Researcher: The target is RNA polymerase subunit sigma: MLNKIRKQKIGDKEYSFKMTNRTIRKIDEKYGNYGSVIYGLMEGQQFYTNALRLVSMCCVDKEKVLINKEENTYEEKIKEWDIEELENVITGQQYQEITNLAVELYIDYMGLNKNNEEETKNKEAKKEKN

The starting antibody Fv is: VH: QVQLQESGPGLVKPSETLSLTCTVSGFSAANYAVHWVRQAPGKGLEWLGVITANGRTIYNTPFTSRLTISVDTSKNQFSLKLSSVTAADTAVYYCARIEDGAFAHWGQGTLVTVSS VL: EIVLTQSPDFQSVTPKEKVTITCRASQSIGSYLHWYQQKPDQSPKLLIKHASTLHSGIPSRFSGSGSGTDFTLTINSLEAEDAATYYCQQALMFTVTFGQGTKLEIK

The two are predicted to dock like this:
């Protein structure tokens, strides 16, 4: 639960994702209302947009960013995307994968029911033991 | 206008599977979450689970091993199956949709009685 | 799991009285609490959303207040048609819970 890291390819590069308390703060800072992002994602209101908003703030990878060219000075920052940046680099298939990723990141973060992750071809004997 | 309507057999034998359909109109089943809620006679409301807009299911913990929620987007229908039923599963079953955080839209409900 | 506890379970009331029903959450849910009315053999009906926002078409004698863990539904001048069972509900964690209900009857 707490240690789940999920992988997703964005354009040509694979990144690592986990929803954290930092994600909540970043969404509040950038989009003004964490609650509207989550309800929209889960209920289907602005579903694709809210999936991008959540995932854009869930990356755990760091990247070096050049801050002074003459001194060759770099700063490490956690990777984040603007929505337009994401839209320009992802494929249609990746967009669909991101919608699923967003929902799974939230489920992991909240510790919701794990049996929802079982495949549909789960053993029939389990269903009959109910 | 958003409408939901439950249907299915009113009587189910113990140990069998309860199977219900929720037919929706005024929105696409492909794009919105639908929740299932039940109410035993004389008792309160009990949330069973949801199928999210992207087709992911989340079940209330007591029902995780018995409950299956699904959608048929071509028919604009949601389905609920509850296996291995007992008399404790006798209830009115509702499908409902959240709008702006709250359940603004409910079906009329359908009574299912579990009896031999 | 967030447990919602309503008070009272049952109240016998006189028309034109002010009626107050409470709902207490086991942990803070901000203002993400909703109130429903249910009459016999009917589906629940949304009254108040987000603690205090009156749903469209609901009479102004209904109001809601509270945040965090303590919430109140108020009927200011009860009418006979308000005899029903009232439920609070939350879905902040996307695991929906309802309060146990408060039944109002007319004396």
């Amino acid at each position: 639960m707490l240690n789940k890291i999920r992988k997703q390819k964005i354009g040509d590069k694979e990144y690592s994702f986990k929803m954290t308390n930092r994600t909540i703060r970043k969404i509040d800072e950038k989009y003004g209302n964490y609650g509207s992002v989550i309800y929209g994602l889960m209920e289907g209101q602005q579903f694709y947009t809210n999936a991008l908003r959540l995932v854009s703030m869930c990356c755990v990878d760091k990247e070096k960013v050049l801050i002074n060219k003459e001194e060759n000075t770099y700063e490490e920052k956690i990777k984040e995307w603007d929505i337009e940046e994401l839209e320009n680099v992802i494929t249609g298939q990746q967009y669909q994968e991101i919608t699923n990723l967003a929902v799974e990141l939230y489920i992991d973060y909240m510790g919701l029911n794990k049996n929802n992750e079982e495949e549909t071809k789960n053993k029939e004997a389990k269903k009959e033991k109910n | 206008q958003v409408q939901l309507q439950e249907s299915g057999p009113g009587l189910v034998k113990p140990s069998e599977t309860l199977s219900l359909t929720c037919t929706v109109s005024g929105f696409s089943a492909a794009n919105y979450a639908v929740h299932w809620v039940r109410q035993a006679p004389g008792k309160g409301l009990e949330w069973l689970g949801v199928i999210t807009a992207n087709g992911r299911t989340i079940y209330n913990t007591p029902f995780t091993s018995r409950l299956t929620i699904s959608v048929d987007t071509s028919k604009n229908q949601f389905s609920l199956k509850l296996s291995s039923v007992t008399a404790a599963d006798t209830a009115v079953y509702y499908c409902a949709r959240i709008e702006d955080g709250a359940f603004a839209h409910w079906g009329q409900g359908t009574l299912v009685t579990v009896s031999s | 799991e967030i447990v919602l506890t309503q008070s009272p379970d049952f109240q016998s009331v006189t028309p034109k009285e002010k009626v107050t029903i409470t709902c207490r959450a086991s942990q803070s849910i901000g203002s993400y609490l909703h109130w429903y009315q249910q009459k016999p053999d009917q589906s629940p009906k949304l009254l108040i959303k987000h603690a205090s926002t009156l749903h469209s078409g609901i009479p102004s004698r209904f109001s809601g207040s509270g945040s965090g863990t303590d919430f109140t539904l108020t009927i200011n001048s009860l009418e006979a048609e308000d005899a029903a069972t009232y439920y609070c509900q939350q879905a902040l964690m996307f695991t929906v819970t309802f309060g146990q209900g408060t039944k109002l009857e007319i004396k």

Modeller: None of these binders has been made or tested; structures and binding effects alike are predictions.

Researcher: Numbering each chain sequentially, what is your verdict on proline in place of heavy Arg56, in CDR-H2?

Modeller: The starting design cannot be placed reliably on the target, so the arginine's contacts are unknown. Unfavourable; predicted binding goes down. The proline design's placement is also uncertain, so contacts cannot explain the drop. The start remains the current lead.

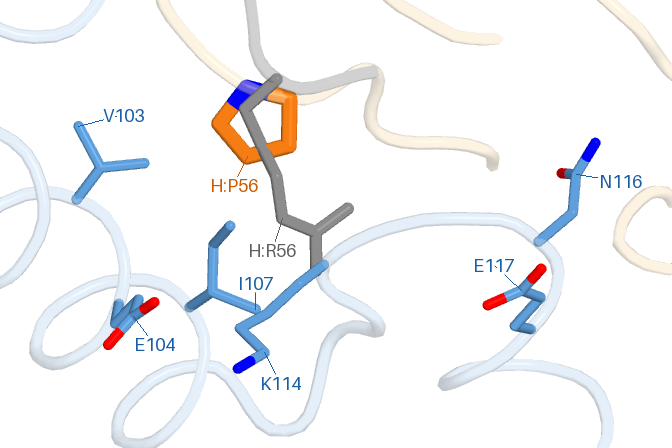
Proline (orange) in place of heavy Arg56 (gray), with target residues including Val103, Glu104 and Ile107 in blue. Dashes in these pictures mark polar contacts in a single prediction; only those that persist from model to model count as bonds in the text.

Researcher: Up, down or flat: binding with valine in place of heavy Ala53, in the same loop?

Modeller: The alanine's contacts are likewise unknown. Predicted binding goes up, making this the current lead. Valine rests against target Phe47. That hydrophobic contact may help settle this particular design, without valine necessarily being required.

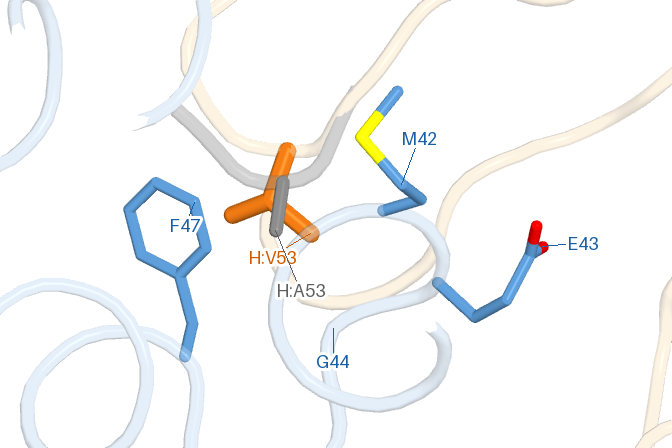
Valine in place of heavy Ala53, with target Met42, Glu43, Gly44 and Phe47.

Researcher: Should I worry about methionine in place of heavy Gly101, in CDR-H3?

Modeller: The glycine only grazes target Tyr39. No, the mutation is expected to enhance binding, and it is kept. Methionine lies against target Gly35 and Tyr39, and the pose shifts. Heavy Ile98 now meets target Tyr39, while light Tyr32 leaves that ring to contact target Gly35 and hydrogen-bond to its backbone. The long side chain probably fills space that glycine leaves empty.

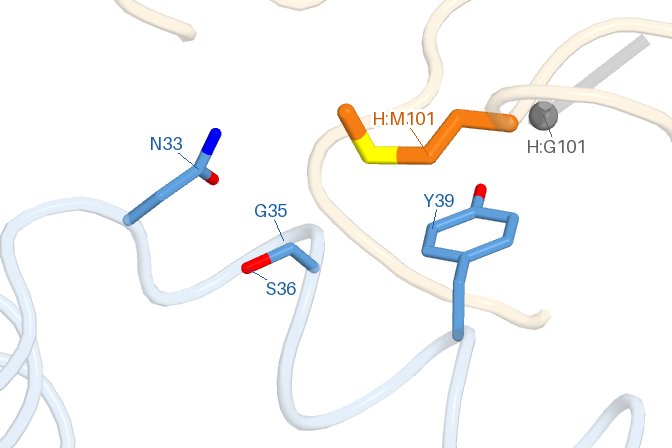
Methionine in place of heavy Gly101, with target Gly35 and Tyr39.

Researcher: How do you judge threonine in place of heavy Ile58, in CDR-H2?

Modeller: The isoleucine sits against target Ile107 and Leu112. Very unfavourable; predicted binding falls sharply, so isoleucine stays. The complex no longer has a dependable pose. Smaller, polar threonine presumably covers that hydrophobic patch poorly.

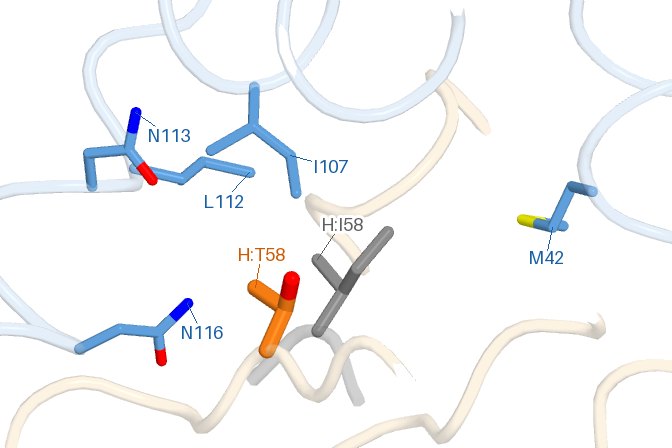
Threonine in place of heavy Ile58, with target Met42, Ile107 and Leu112.

Researcher: Does binding rise, fall or hold with phenylalanine in place of light Leu92, in CDR-L3?

Modeller: The leucine just brushes target Tyr34. Predicted binding falls, and the current lead stands. Phenylalanine finds no consistent contact with the target, perhaps because its rigid ring fits this spot less readily.

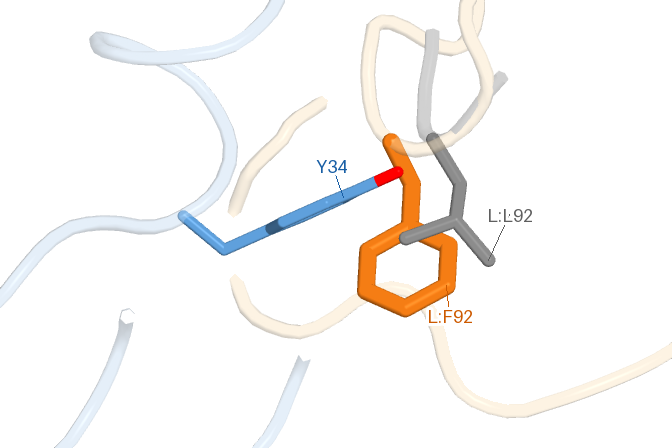
Phenylalanine in place of light Leu92, with target Tyr34.

Researcher: Is tyrosine in place of heavy Asn54, in CDR-H2, cause for concern?

Modeller: The asparagine touches target Phe47. No, modelled binding stays about the same, and the mutation is not kept. Tyrosine also touches that ring. Light Thr95 gains contact with target Met110, but heavy Val53 loses target Phe47 and heavy Ile58 loses target Leu112. These changes may cancel.

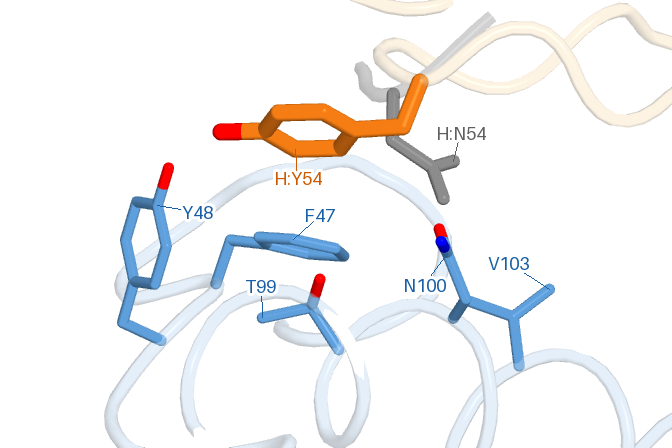
Tyrosine in place of heavy Asn54, with target Phe47, Thr99 and Val103.

Researcher: What verdict would you give glutamine in place of light Met93, in CDR-L3?

Modeller: The methionine lies against target Met110. Favourable; predicted binding goes up, and this becomes the current lead. Glutamine keeps that contact, and its backbone hydrogen-bonds to target Tyr39. Heavy Thr52 now meets target Met42, while heavy Val53 forms a backbone-to-backbone hydrogen bond with that methionine and touches target Glu43. The benefit may come from how both loops sit, since the new bonds do not involve glutamine's side chain.

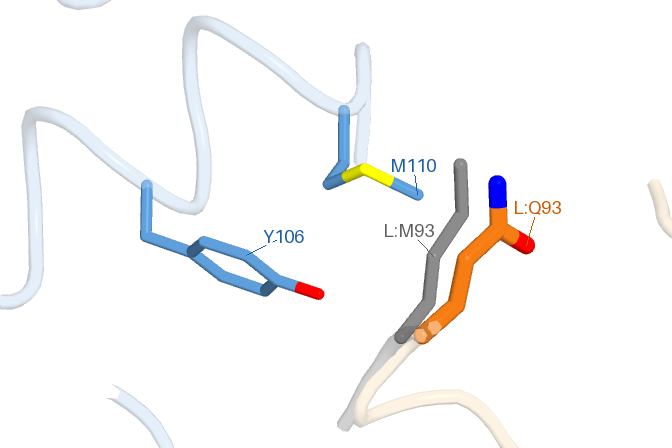
Glutamine in place of light Met93, with target Tyr106 and Met110.

Researcher: Up, down or flat with tyrosine in place of heavy Ile98, in CDR-H3?

Modeller: The isoleucine contacts target Tyr39 and Glu43. Far down, by prediction, so isoleucine stays. Tyrosine reaches the same residues, but heavy Thr52 and Val53 lose their newly gained contacts with target Met42 and Glu43, including the backbone bond. The bulkier ring may keep CDR-H2 from seating closely.

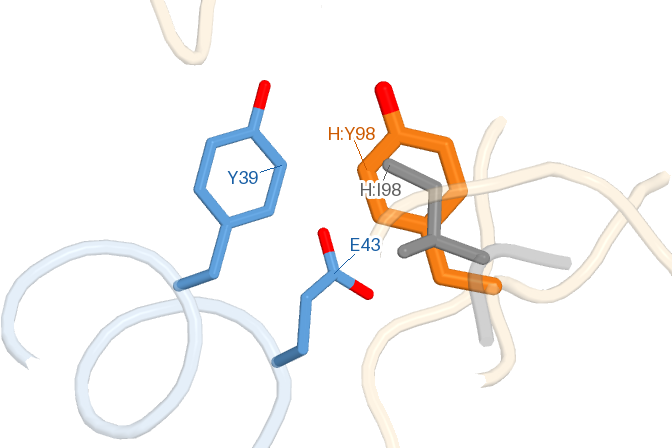
Tyrosine in place of heavy Ile98, with target Tyr39 and Glu43.

Researcher: Should I worry about methionine in place of light Phe94, in CDR-L3?

Modeller: The phenylalanine nestles among target Tyr39, Met42, Glu43 and Tyr106, its backbone hydrogen-bonding to the last. Yes, binding is predicted to worsen greatly, and the mutation is dropped. Methionine keeps those contacts except target Glu43, which heavy Val53 also loses. Light Gln93 loses its bond to target Tyr39. A flexible chain probably fills this site less well than an aromatic ring.

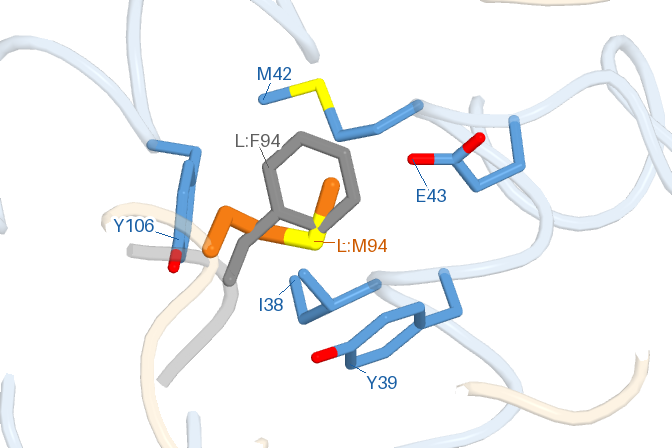
Methionine in place of light Phe94, with target Tyr39, Met42, Glu43 and Tyr106.

Researcher: Your verdict on serine in place of light Ala91, in the same loop?

Modeller: The alanine's backbone hydrogen-bonds to target Tyr39. Neutral; predicted binding is about flat, and alanine stays. Serine keeps the bond and adds some packing against that tyrosine. Either small residue can supply the backbone bond, which may be what matters.

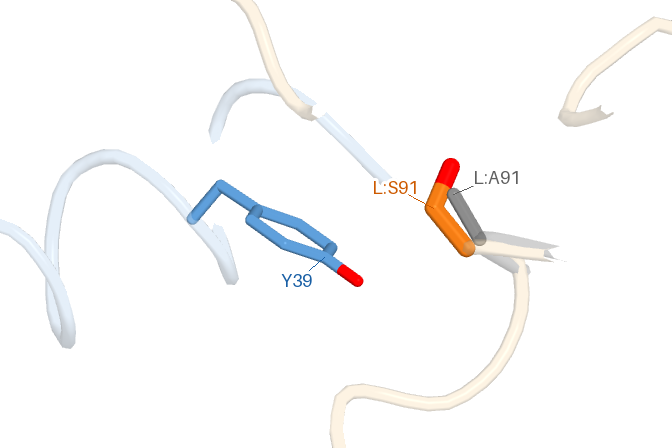
Serine in place of light Ala91, with target Tyr39.

Researcher: Does binding rise, fall or hold with tyrosine in place of light Phe94?

Modeller: Again, the phenylalanine touches target Tyr39, Met42, Glu43 and Tyr106. Predicted binding rises, making this the current lead. Tyrosine preserves those contacts and the backbone bond, and adds a hydrogen bond to target Glu43. A hydroxyl suits that carboxylate, and apparently outweighs the backbone bonds lost from heavy Thr57 and Tyr59 to target Asn113, and from light Gln93 to target Tyr39.

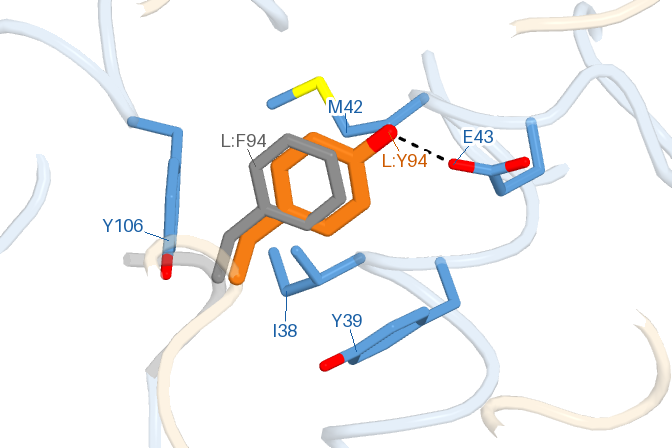
Tyrosine in place of light Phe94, with target Tyr39, Met42, Glu43 and Tyr106.

Researcher: Is leucine in place of neighbouring light Thr95 cause for concern?

Modeller: The threonine rests against target Leu112. Yes, binding is predicted to worsen, so threonine stays. Leucine touches the same residue, and heavy Ile58 regains contact with it too. The contacts do not explain the decline.

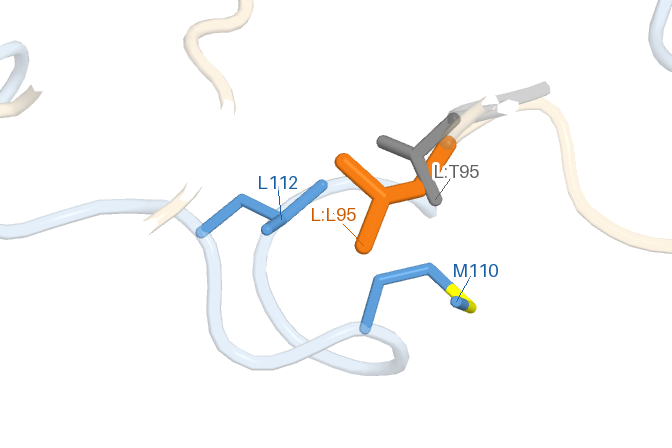
Leucine in place of light Thr95, with target Met110 and Leu112.

Researcher: How do you judge alanine back in place of heavy Val53?

Modeller: The valine now contacts target Met42, Glu43, Gly44 and Phe47, with its backbone bond to the first. Neutral; predicted binding hardly moves, and valine stays. Alanine keeps the bond and the contact with target Glu43. Its backbone and those of heavy Ala29 and Tyr32 hydrogen-bond to target Lys126, and heavy Ala30 meets target Lys129, while light Leu92 loses target Tyr34. These additions may offset the lost packing, or the other retained mutations may make valine dispensable.

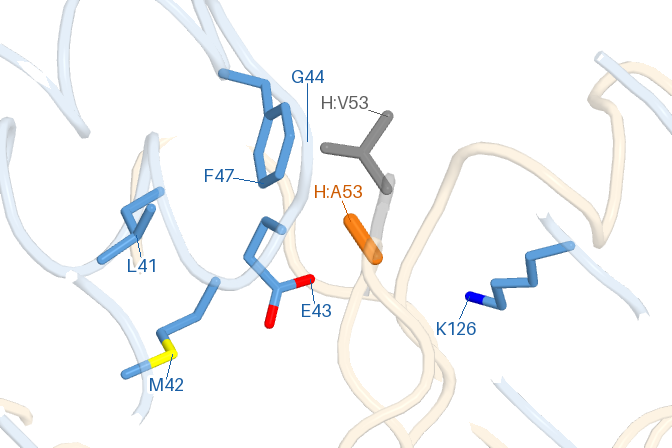
Alanine in place of heavy Val53, with target Met42, Glu43, Phe47 and Lys126.

Researcher: Up, down or flat with asparagine in place of heavy Val53?

Modeller: The valine again touches target Met42 through Gly44, and Phe47. Roughly flat, by prediction, so the current lead stands. Asparagine keeps the backbone bond and lies against target Glu43 and Gly44, while heavy Ile58 regains target Leu112. All three residues share that bond, suggesting it now matters more than the side chain.

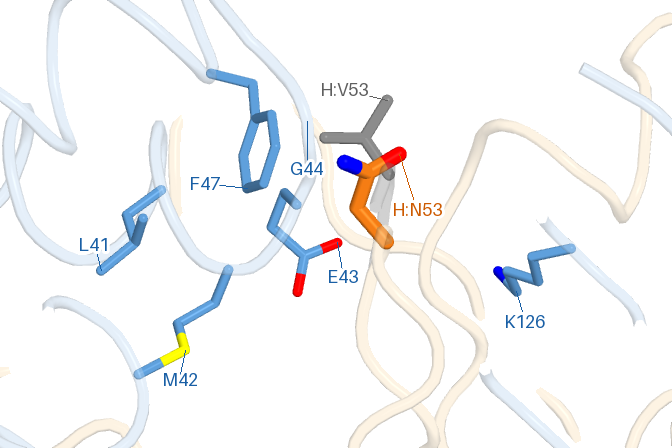
Asparagine in place of heavy Val53, with target Met42, Glu43, Gly44 and Phe47.

Researcher: Which design is best overall?

Modeller: The one combining heavy Val53 and Met101 with light Gln93 and Tyr94. It has a confidently modelled interface and is predicted to bind far better than the start: VH: QVQLQESGPGLVKPSETLSLTCTVSGFSAANYAVHWVRQAPGKGLEWLGVITVNGRTIYNTPFTSRLTISVDTSKNQFSLKLSSVTAADTAVYYCARIEDMAFAHWGQGTLVTVSS VL: EIVLTQSPDFQSVTPKEKVTITCRASQSIGSYLHWYQQKPDQSPKLLIKHASTLHSGIPSRFSGSGSGTDFTLTINSLEAEDAATYYCQQALQYTVTFGQGTKLEIK

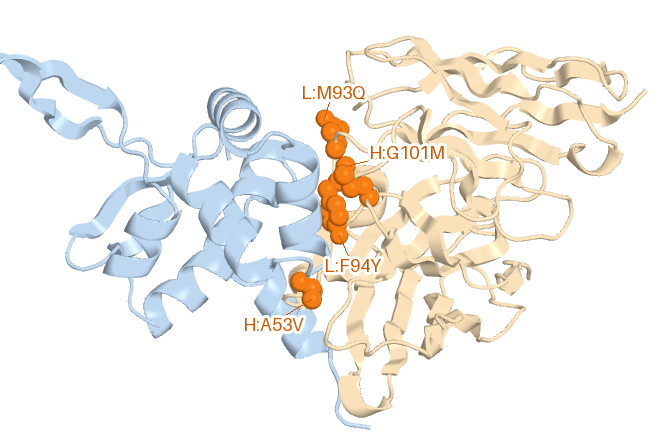
The whole final complex, with the target pale blue, the binder pale orange and side chains that differ from the start as orange spheres.

Researcher: What does this target want from a binder?

Modeller: The predictions favour covering the target helix bearing Tyr39, Met42 and Glu43. That calls for an aromatic ring at light 94, preferably tyrosine, with isoleucine at heavy 98 and methionine at heavy 101. Heavy His35 also hydrogen-bonds to target Glu43.

Nearby, they favour hydrophobic heavy Ile58 against target Ile107, light Gln93 against target Met110, and heavy Arg56, which forms a salt bridge with target Glu104 in the final model. Heavy 53 and light 91 bond through their backbones and tolerate the small alternatives tried once those bonds are present.

They argue against proline at heavy 56, a small polar residue at heavy 58, losing the ring at light 94, and the bulkier replacements tried at heavy 98, light 92 and light 95.